The target is a DUF2004 domain-containing protein from Nocardiaceae, possibly one domain of it: MIQLTSRFVGQLDFGDDSVAGAALPAGVHGFGAGAWYWIHGDETLTQSELDKAEAALRDMAALVAEALVAFAAELSDSRSTTSSFREFHLEEIPEEMVCDLFDVDTCEVVTDEVFLDHLVLVGIAINPAAKERVLALDFAIGADKPTDQLLVAVWDRNGTVTAHHES

The starting design is a 65-residue minibinder: MPIIFRATIEDLEHFKDPEAREALERAKGEPVGDKPTVYLTFRKAGRLVAEYGKKYNIKATRVNR

This is the structural model for those sequences.
């Protein structure tokens, strides 16, 4: 076990191939209130590696914008991950819940823009020593009544963003 | 192949707390033996440690590759 300090959540302990985290304070640097924050690491993780990874998070608005651009690009392809996530919320749950989630009178008015505007950041995961999945941002639909379904933006070390549908 | 984590309460006296028990039950894992242990996917383990890890000394370690 080693102890490292997160600039966002304070002291964290890491064992063999473990996760550690805490809830983020409300309003910190554009983080959503109560968003889950966790770090995948092991006993070889250094303070310098953690500090570098957390420094990359100081502009969360930019990272969220990158994720939304990646999601928007997928919506033209009905077979994409993002389209599958949208279709689930429009067609697999009761219409009343859909209308509440998107604040609309009928599902026909849920445009790409309305859909993207209702994605809410609920989770942030980093893996400071990784090369392929270094950052993940988890989005749910709606601030007050999220489903258990997540649209996830994942960065690799080169800055390439891909979309994943998780539950 | 999903990444699976084992989460346990390191201090059993904290597990007697009803809030800690509810936290483990909400993680929708399966208890194993006498130890308050559940098996979780990456995001469920991350959510559990983010909400309760410091408060209840919950550890989550990967158990598969």
């Amino acid at each position: 076990m080693i102890q490292l300090t997160s600039r966002f959540v304070g002291q964290l302990d890491f064992g063999d191939d473990s996760v550690a985290g805490a809830a983020l304070p409300a309003g910190v640097h554009g983080f959503g209130a109560g968003a889950w924050y966790w770090i995948h690491g092991d006993e070889t993780l250094t303070q310098s590696e953690l500090d570098k990874a957390e420094a990359a998070l100081r502009d969360m608005a930019a990272l969220v914008a990158e994720a939304l651009v990646a999601f928007a690009a997928e919506l033209s392809d009905s077979r994409s991950t993002t389209s599958s996530f949208r279709e689930f919320h429009l067609e697999e749950i009761p219409e009343e819940m859909v209308c509440d989630l998107f604040d609309v009178d009928t599902c026909e008015v849920v445009t790409d823009e309305v859909f993207l505007d209702h994605l809410v950041l609920v989770g942030i995961a980093i893996n400071p020593a990784a090369k392929e999945r270094v950052l993940a941002l988890d989005f749910a639909i709606g601030a007050d009544k999220p489903t258990d379904q997540l649209l996830v933006a994942v960065w690799d070390r080169n800055g390439t963003v891909t979309a994943h549908h998780e539950s | 192949m999903p990444i699976i984590f084992r989460a346990t309460i390191e201090d059993l006296e904290h597990f007697k707390d009803p809030e800690a028990r509810e936290a483990l039950e909400r993680a929708k894992g399966e208890p194993v033996g006498d130890k308050p242990t559940v098996y979780l996917t990456f995001r469920k383990a991350g959510r559990l440690v983010a909400e309760y890890g410091k408060k209840y000394n919950i550890k989550a370690t990967r158990v598969n590759r």

The target's site centers on strands bearing Val19 to Ala23, Trp36, Trp38 and His40, along with acidic Asp138 and Glu166. The binder meets it mainly through its third helix and its first and third strands. Every structure and binding verdict here comes from computation, not experiment.

What does F5Y/A50W/A60S do to the starting design? Binder Phe5 rests on target Ser18, Val19 and His40, Ala50 on target Ala22 and Trp36, and Ala60 pairs backbones with target Val19. Predicted affinity is far lower, and no reliable complex emerges. Tryptophan may be too large for position 50, though any of the replacements could contribute.

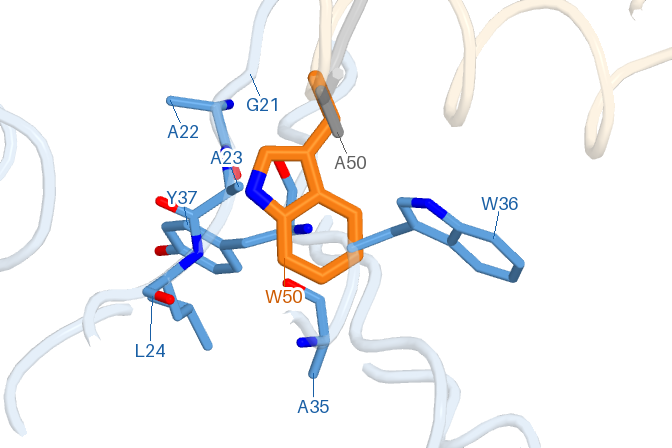
A50W is overlaid on the earlier pose near target Ala22 and Trp36, with the old side chain gray, the new one orange and target residues blue. Each close-up shows one of several predicted models, with close polar atoms joined by dashes; only those that persist from model to model count as bonds in the text.

How does F42Y/E51K/A60D fare? Binder Phe42 lies against target Val19, Trp38, His40 and Ala125, Glu51 hydrogen-bonds to target Trp36, and Ala60 makes the backbone pairing. The modelled interaction gets much weaker, leaving the binder's position uncertain. A hydroxyl or carboxylate may be costly beside the target's nonpolar Val19.

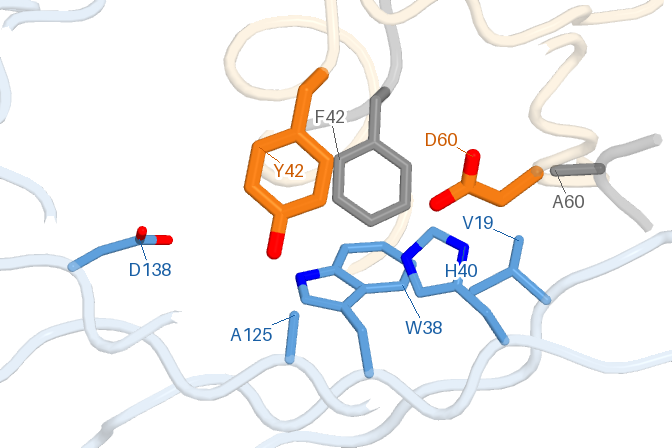
F42Y and A60D appear with target Val19, Trp38 and His40.

What about R47N/K54A/R62H? Binder Arg47 leans on target Trp36, Lys54 hydrogen-bonds to the backbone of target Val9 and Gln11, and Arg62 pairs with and lies against target Asp17. This design ranks far lower, without a dependable pose. Losing long, positive side chains probably hurts against an acidic target.

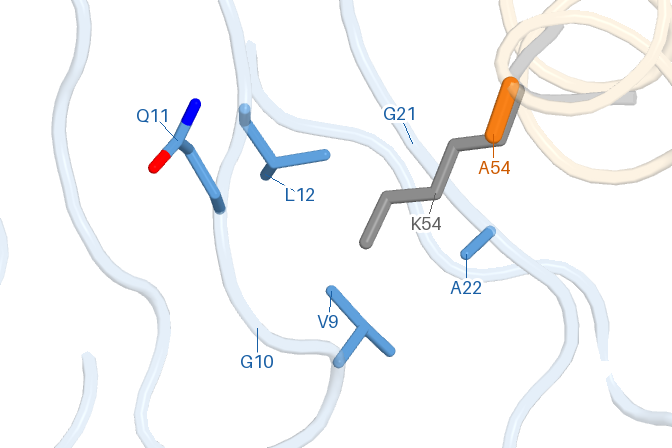
K54A is overlaid on the earlier pose near target Val9, Gln11 and Ala22.

What follows from F42W/R43Y/E51V? Binder Phe42 and Arg43 share target Trp38, Arg43 forms salt bridges with target Asp138 and Glu166, and Glu51 meets target Trp36. The design is predicted to bind much more weakly and has no trustworthy placement. Tyrosine cannot reproduce arginine's charge pairing, one plausible cause.

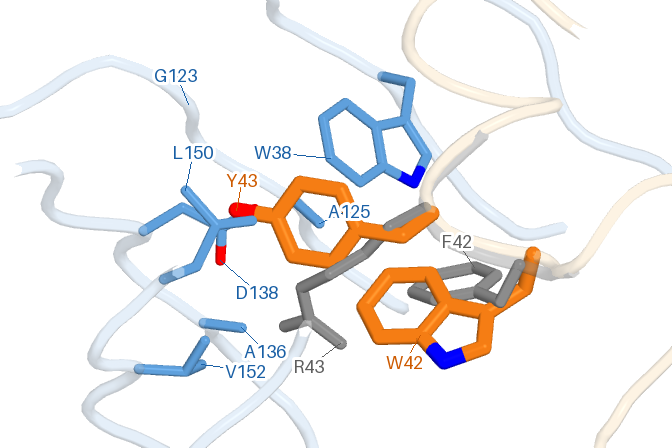
R43Y and F42W are overlaid on the earlier pose near target Trp38 and Asp138.

Where does A45W/V49N/T61G lead? Binder Ala45 grazes target Val19, Val49 sits on target Val19 and Ala20, and Thr61 brushes target Asp16 to Ser18. It ranks much lower, and its docking is unresolved. Asparagine may suit the nonpolar contact poorly, while glycine may loosen the binder's strand.

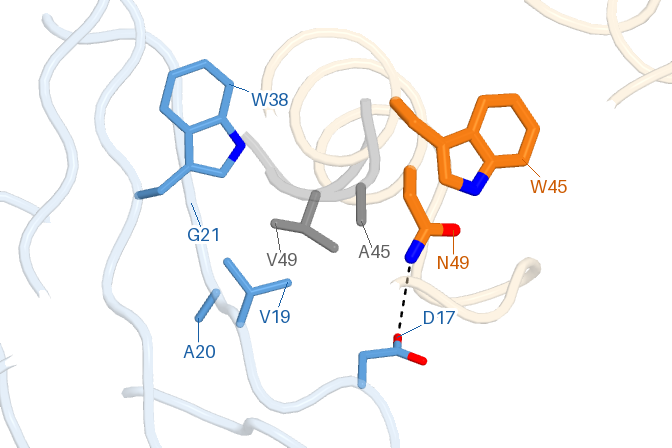
V49N and A45W appear with target Val19 and Ala20.

What happens with F5V/A50I/A60Y? Binder Phe5 covers target Ser18, Val19 and His40, while Ala50 and Ala60 hydrogen-bond through their backbones to target Ala23 and Val19, respectively. Predicted affinity is much lower, with no convincing complex. Valine may leave a gap, and the larger replacements may push the backbones apart.

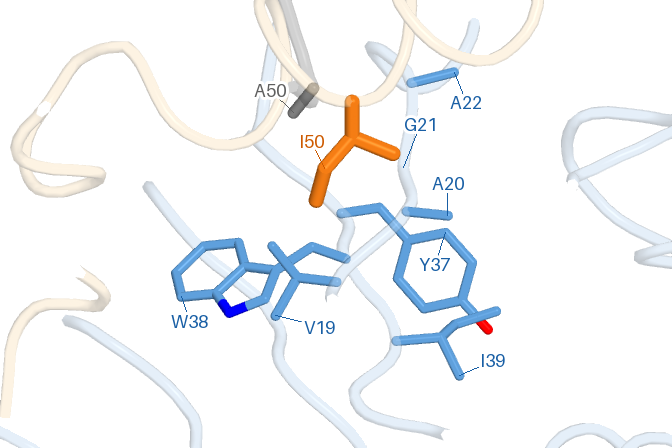
A50I is overlaid on the earlier pose near target Gly21, Ala22 and Trp38.

How does A50Q/E51G/R62K compare? Binder Ala50 and Glu51 both touch target Trp36, and Arg62 touches target Asp17. The modelled interaction gets far weaker, and the binding geometry is uncertain. Glutamine may crowd position 50, and glycine both removes a contacting side chain and tends to destabilize helices.

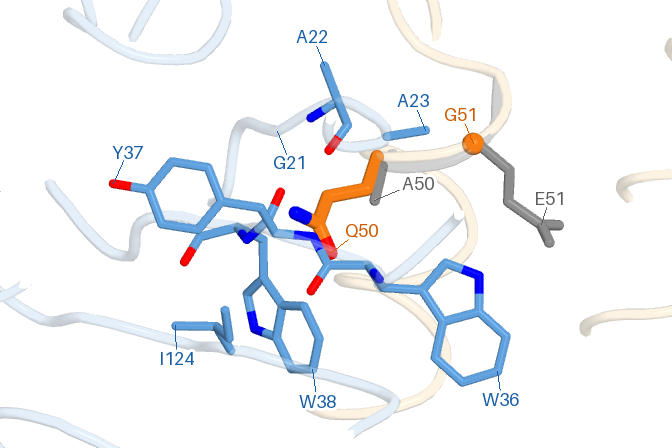
A50Q and E51G are overlaid on the earlier pose near target Ala22 and Trp36.

What comes of K28S/F42P/E51K? Binder Lys28 has no lasting target contact, Phe42 lies against target Trp38 and its neighbors, and Glu51 hydrogen-bonds to target Trp36. This design is predicted to bind more tightly and becomes the working design, with all its replacements carried forward.

Binder Ser28 stays clear, Pro42 only grazes target His40, and Lys51 rests on target Trp36. Binder Arg47 gains salt bridges to target Asp138 and Glu166, and Ala50 reaches target Gly21, although Phe5 loses target His40 and Arg43 loses target Trp38. Removing the bulky ring may let the helix settle differently. E51K also appeared in a much lower-ranking design, so it guarantees nothing, and no single replacement can take the credit.

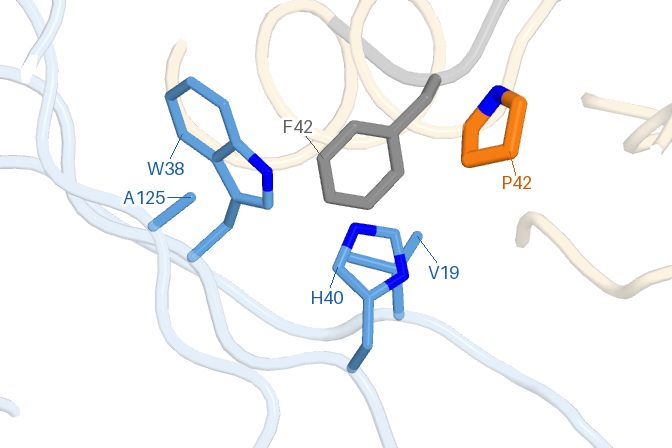
F42P appears with target Val19, Trp38, His40 and Ala125.

What does R43I/G46W/A50F do to this working design? Binder Arg43 bridges to target Asp138 and Glu166, Gly46 skims target Val19 and Trp38, and Ala50 nestles among target Gly21, Ala22, Trp36 and Trp38. It ranks far lower and cannot be placed reliably. Lost charge pairing and rings forced into tight spaces are both plausible causes.

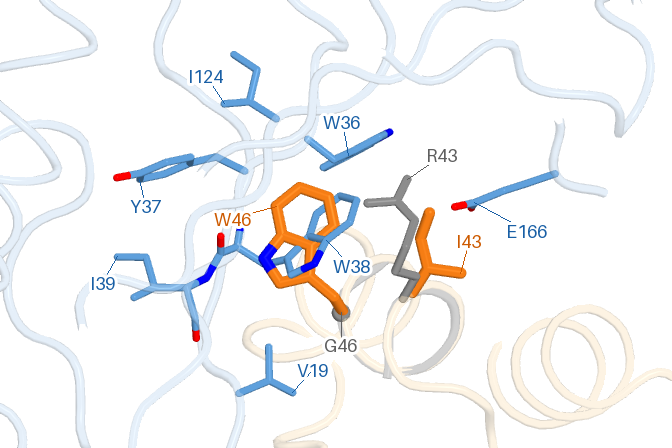
R43I and G46W are overlaid on the earlier pose near target Trp38 and Glu166.

And F5H/R47F/A50F? Binder Phe5 touches target Ser18 and Val19, Ala50 sits by the target's tryptophans, and Arg47 lies along target Trp38 and Leu150 while bridging to Asp138 and Glu166. Predicted affinity is far lower, with the pose in doubt. Phenylalanine cannot form those salt bridges and probably overfills position 50.

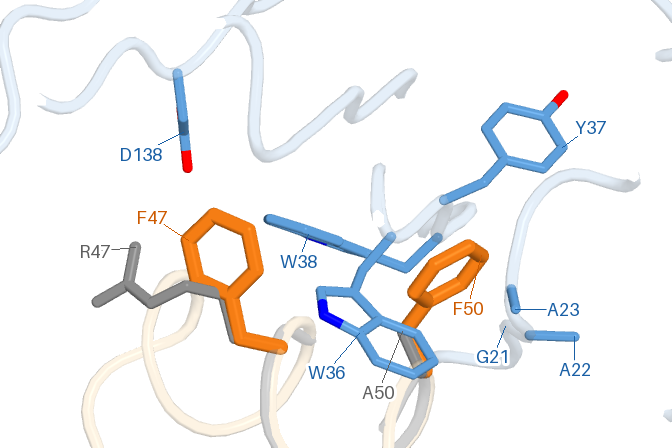
A50F and R47F are overlaid on the earlier pose near target Trp36, Trp38 and Asp138.

What is the effect of E10K/D11N/R65K? Binder loop residues Glu10 and Asp11 make no steady contact, while Arg65 forms a salt bridge with target Asp16. The modelled interaction gets stronger, making this the working design. None of the new side chains holds onto the target. Binder Phe5 regains target His40, and Ala50 loses target Ala22. These contacts hardly explain the gain, but shedding negative charge may reduce repulsion from the acidic target.

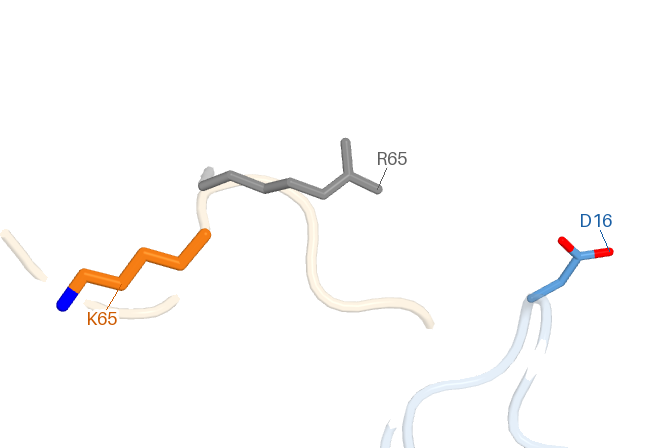
R65K appears with target Asp16.

How does R43V/K54D/A60P turn out? Binder Arg43 pairs with target Asp138 and Glu166 despite nearby target Arg133, Lys54 now has no lasting contact, and Ala60 pairs backbones with target Ser18. The design is predicted to bind far more weakly, with no credible pose. Valine removes salt bridges, aspartate adds negative charge, and proline lacks a backbone hydrogen-bond donor, so each could contribute.

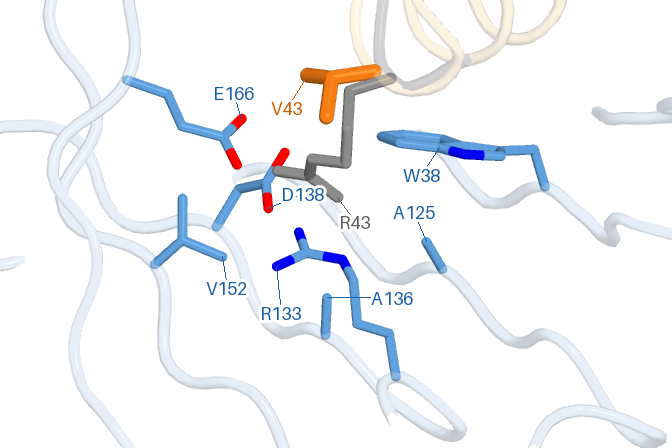
R43V is overlaid on the earlier pose near target Arg133, Asp138 and Glu166.

What does F5Y/P42E/G46A bring? Binder Phe5 covers target Ser18, Val19 and His40, Pro42 grazes target His40, and Gly46 skims target Val19 and Trp38. This design ranks much lower. Binder Tyr5 hydrogen-bonds to target His40, Glu42 to target Trp38 and His40, and Ala46 presses on target Trp38. However, binder Arg47 loses target Trp38 and its bridge to Asp138. The added bulk may shift the helix, costing more than the new bonds repay.

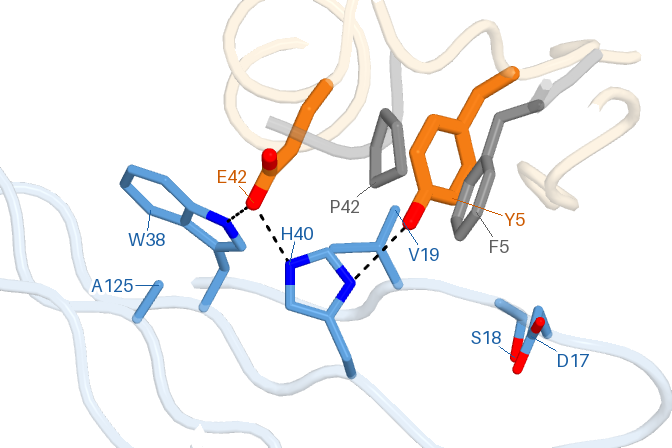
F5Y and P42E appear with target Val19, Trp38 and His40.

What about F5W/R43Y/K59H? Binder Phe5 sits on target Ser18, Val19 and His40, Arg43 pairs with target Asp138 and Glu166, and Lys59 lies against target Asp17. The modelled interaction gets much weaker, and no dependable arrangement appears. Removing positive charges beside target carboxylates is a likely cost, and tryptophan may crowd position 5.

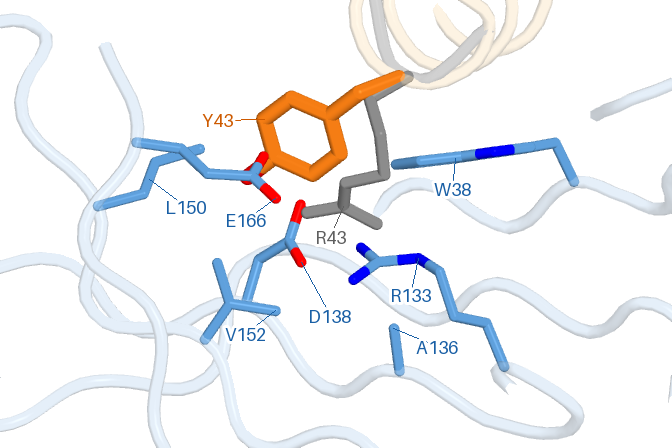
R43Y is overlaid on the earlier pose near target Asp138 and Glu166.

How does K44H/V49M/K54R fare? Binder Lys44 brushes target Ser167, Val49 rests on target Val19 and Ala20, and Lys54 holds no steady contact. Predicted affinity is much lower, and the placement is unreliable. As Val49 is the only firm contact altered, methionine's extra length is a suspect, though an unproven one.

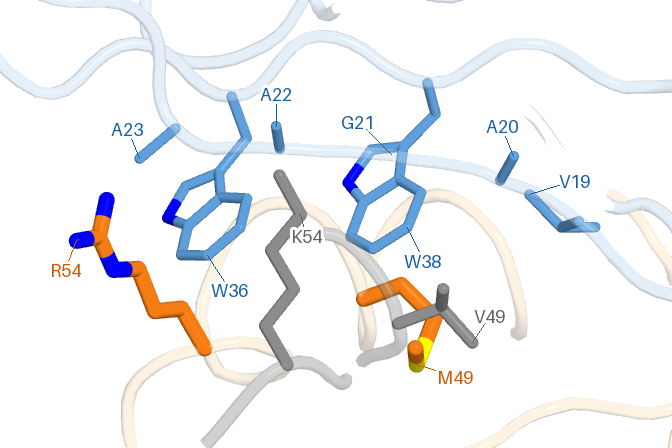
V49M and K54R appear with target Val19, Ala20 and Ala22.

What results from S28A/P42E/K51Y? Binder Ser28 stays clear of the target, Pro42 grazes target His40, and Lys51 rests on target Trp36. The design ranks far lower. Binder Ala28 also stays clear, Tyr51 keeps target Trp36, and Glu42 gains a hydrogen bond to target His40 and a salt bridge to Arg133. These contacts do not explain the drop, though the more negative overall charge might.

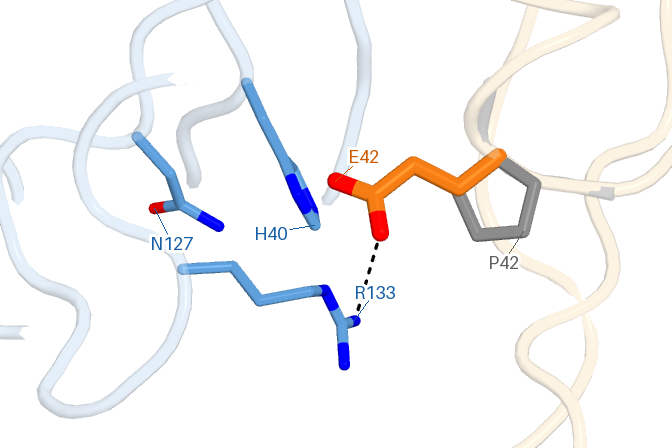
P42E appears with target His40 and Arg133.

The best design carries E10K/D11N/K28S/F42P/E51K/R65K, ranks far higher than the start and has a confidently predicted interface: MPIIFRATIKNLEHFKDPEAREALERASGEPVGDKPTVYLTPRKAGRLVAKYGKKYNIKATRVNK

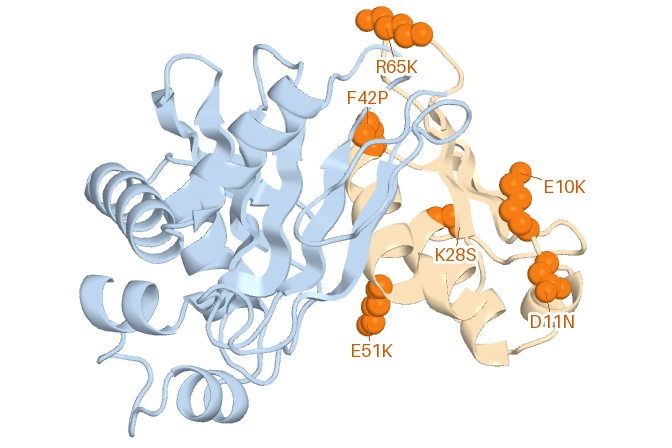
The final complex shows the target in pale blue, the binder in pale orange and side chains that differ from the start as orange spheres.

The predictions favor arginines at binder positions 43 and 47 to pair with target Asp138 and Glu166. They favor compact nonpolar residues along the same helix: Val49 on target Val19 and Ala20, and Ala50 against target Gly21, Trp36 and Trp38, with little bulk at 42 and 46. Binder Phe5 supplies a ring over target Ser18, Val19 and His40, and Lys51 a long side chain against target Trp36. Binder Lys59 to Arg62 follow target Asp16 to Ser18, largely through backbone hydrogen bonds, with a small alanine at 60.

The predictions disfavor enlarging positions 49, 50 or 60, removing either helix arginine, and adding negative charge, even when it brings new hydrogen bonds. Because the replacements always come in groups, each preference remains an inference.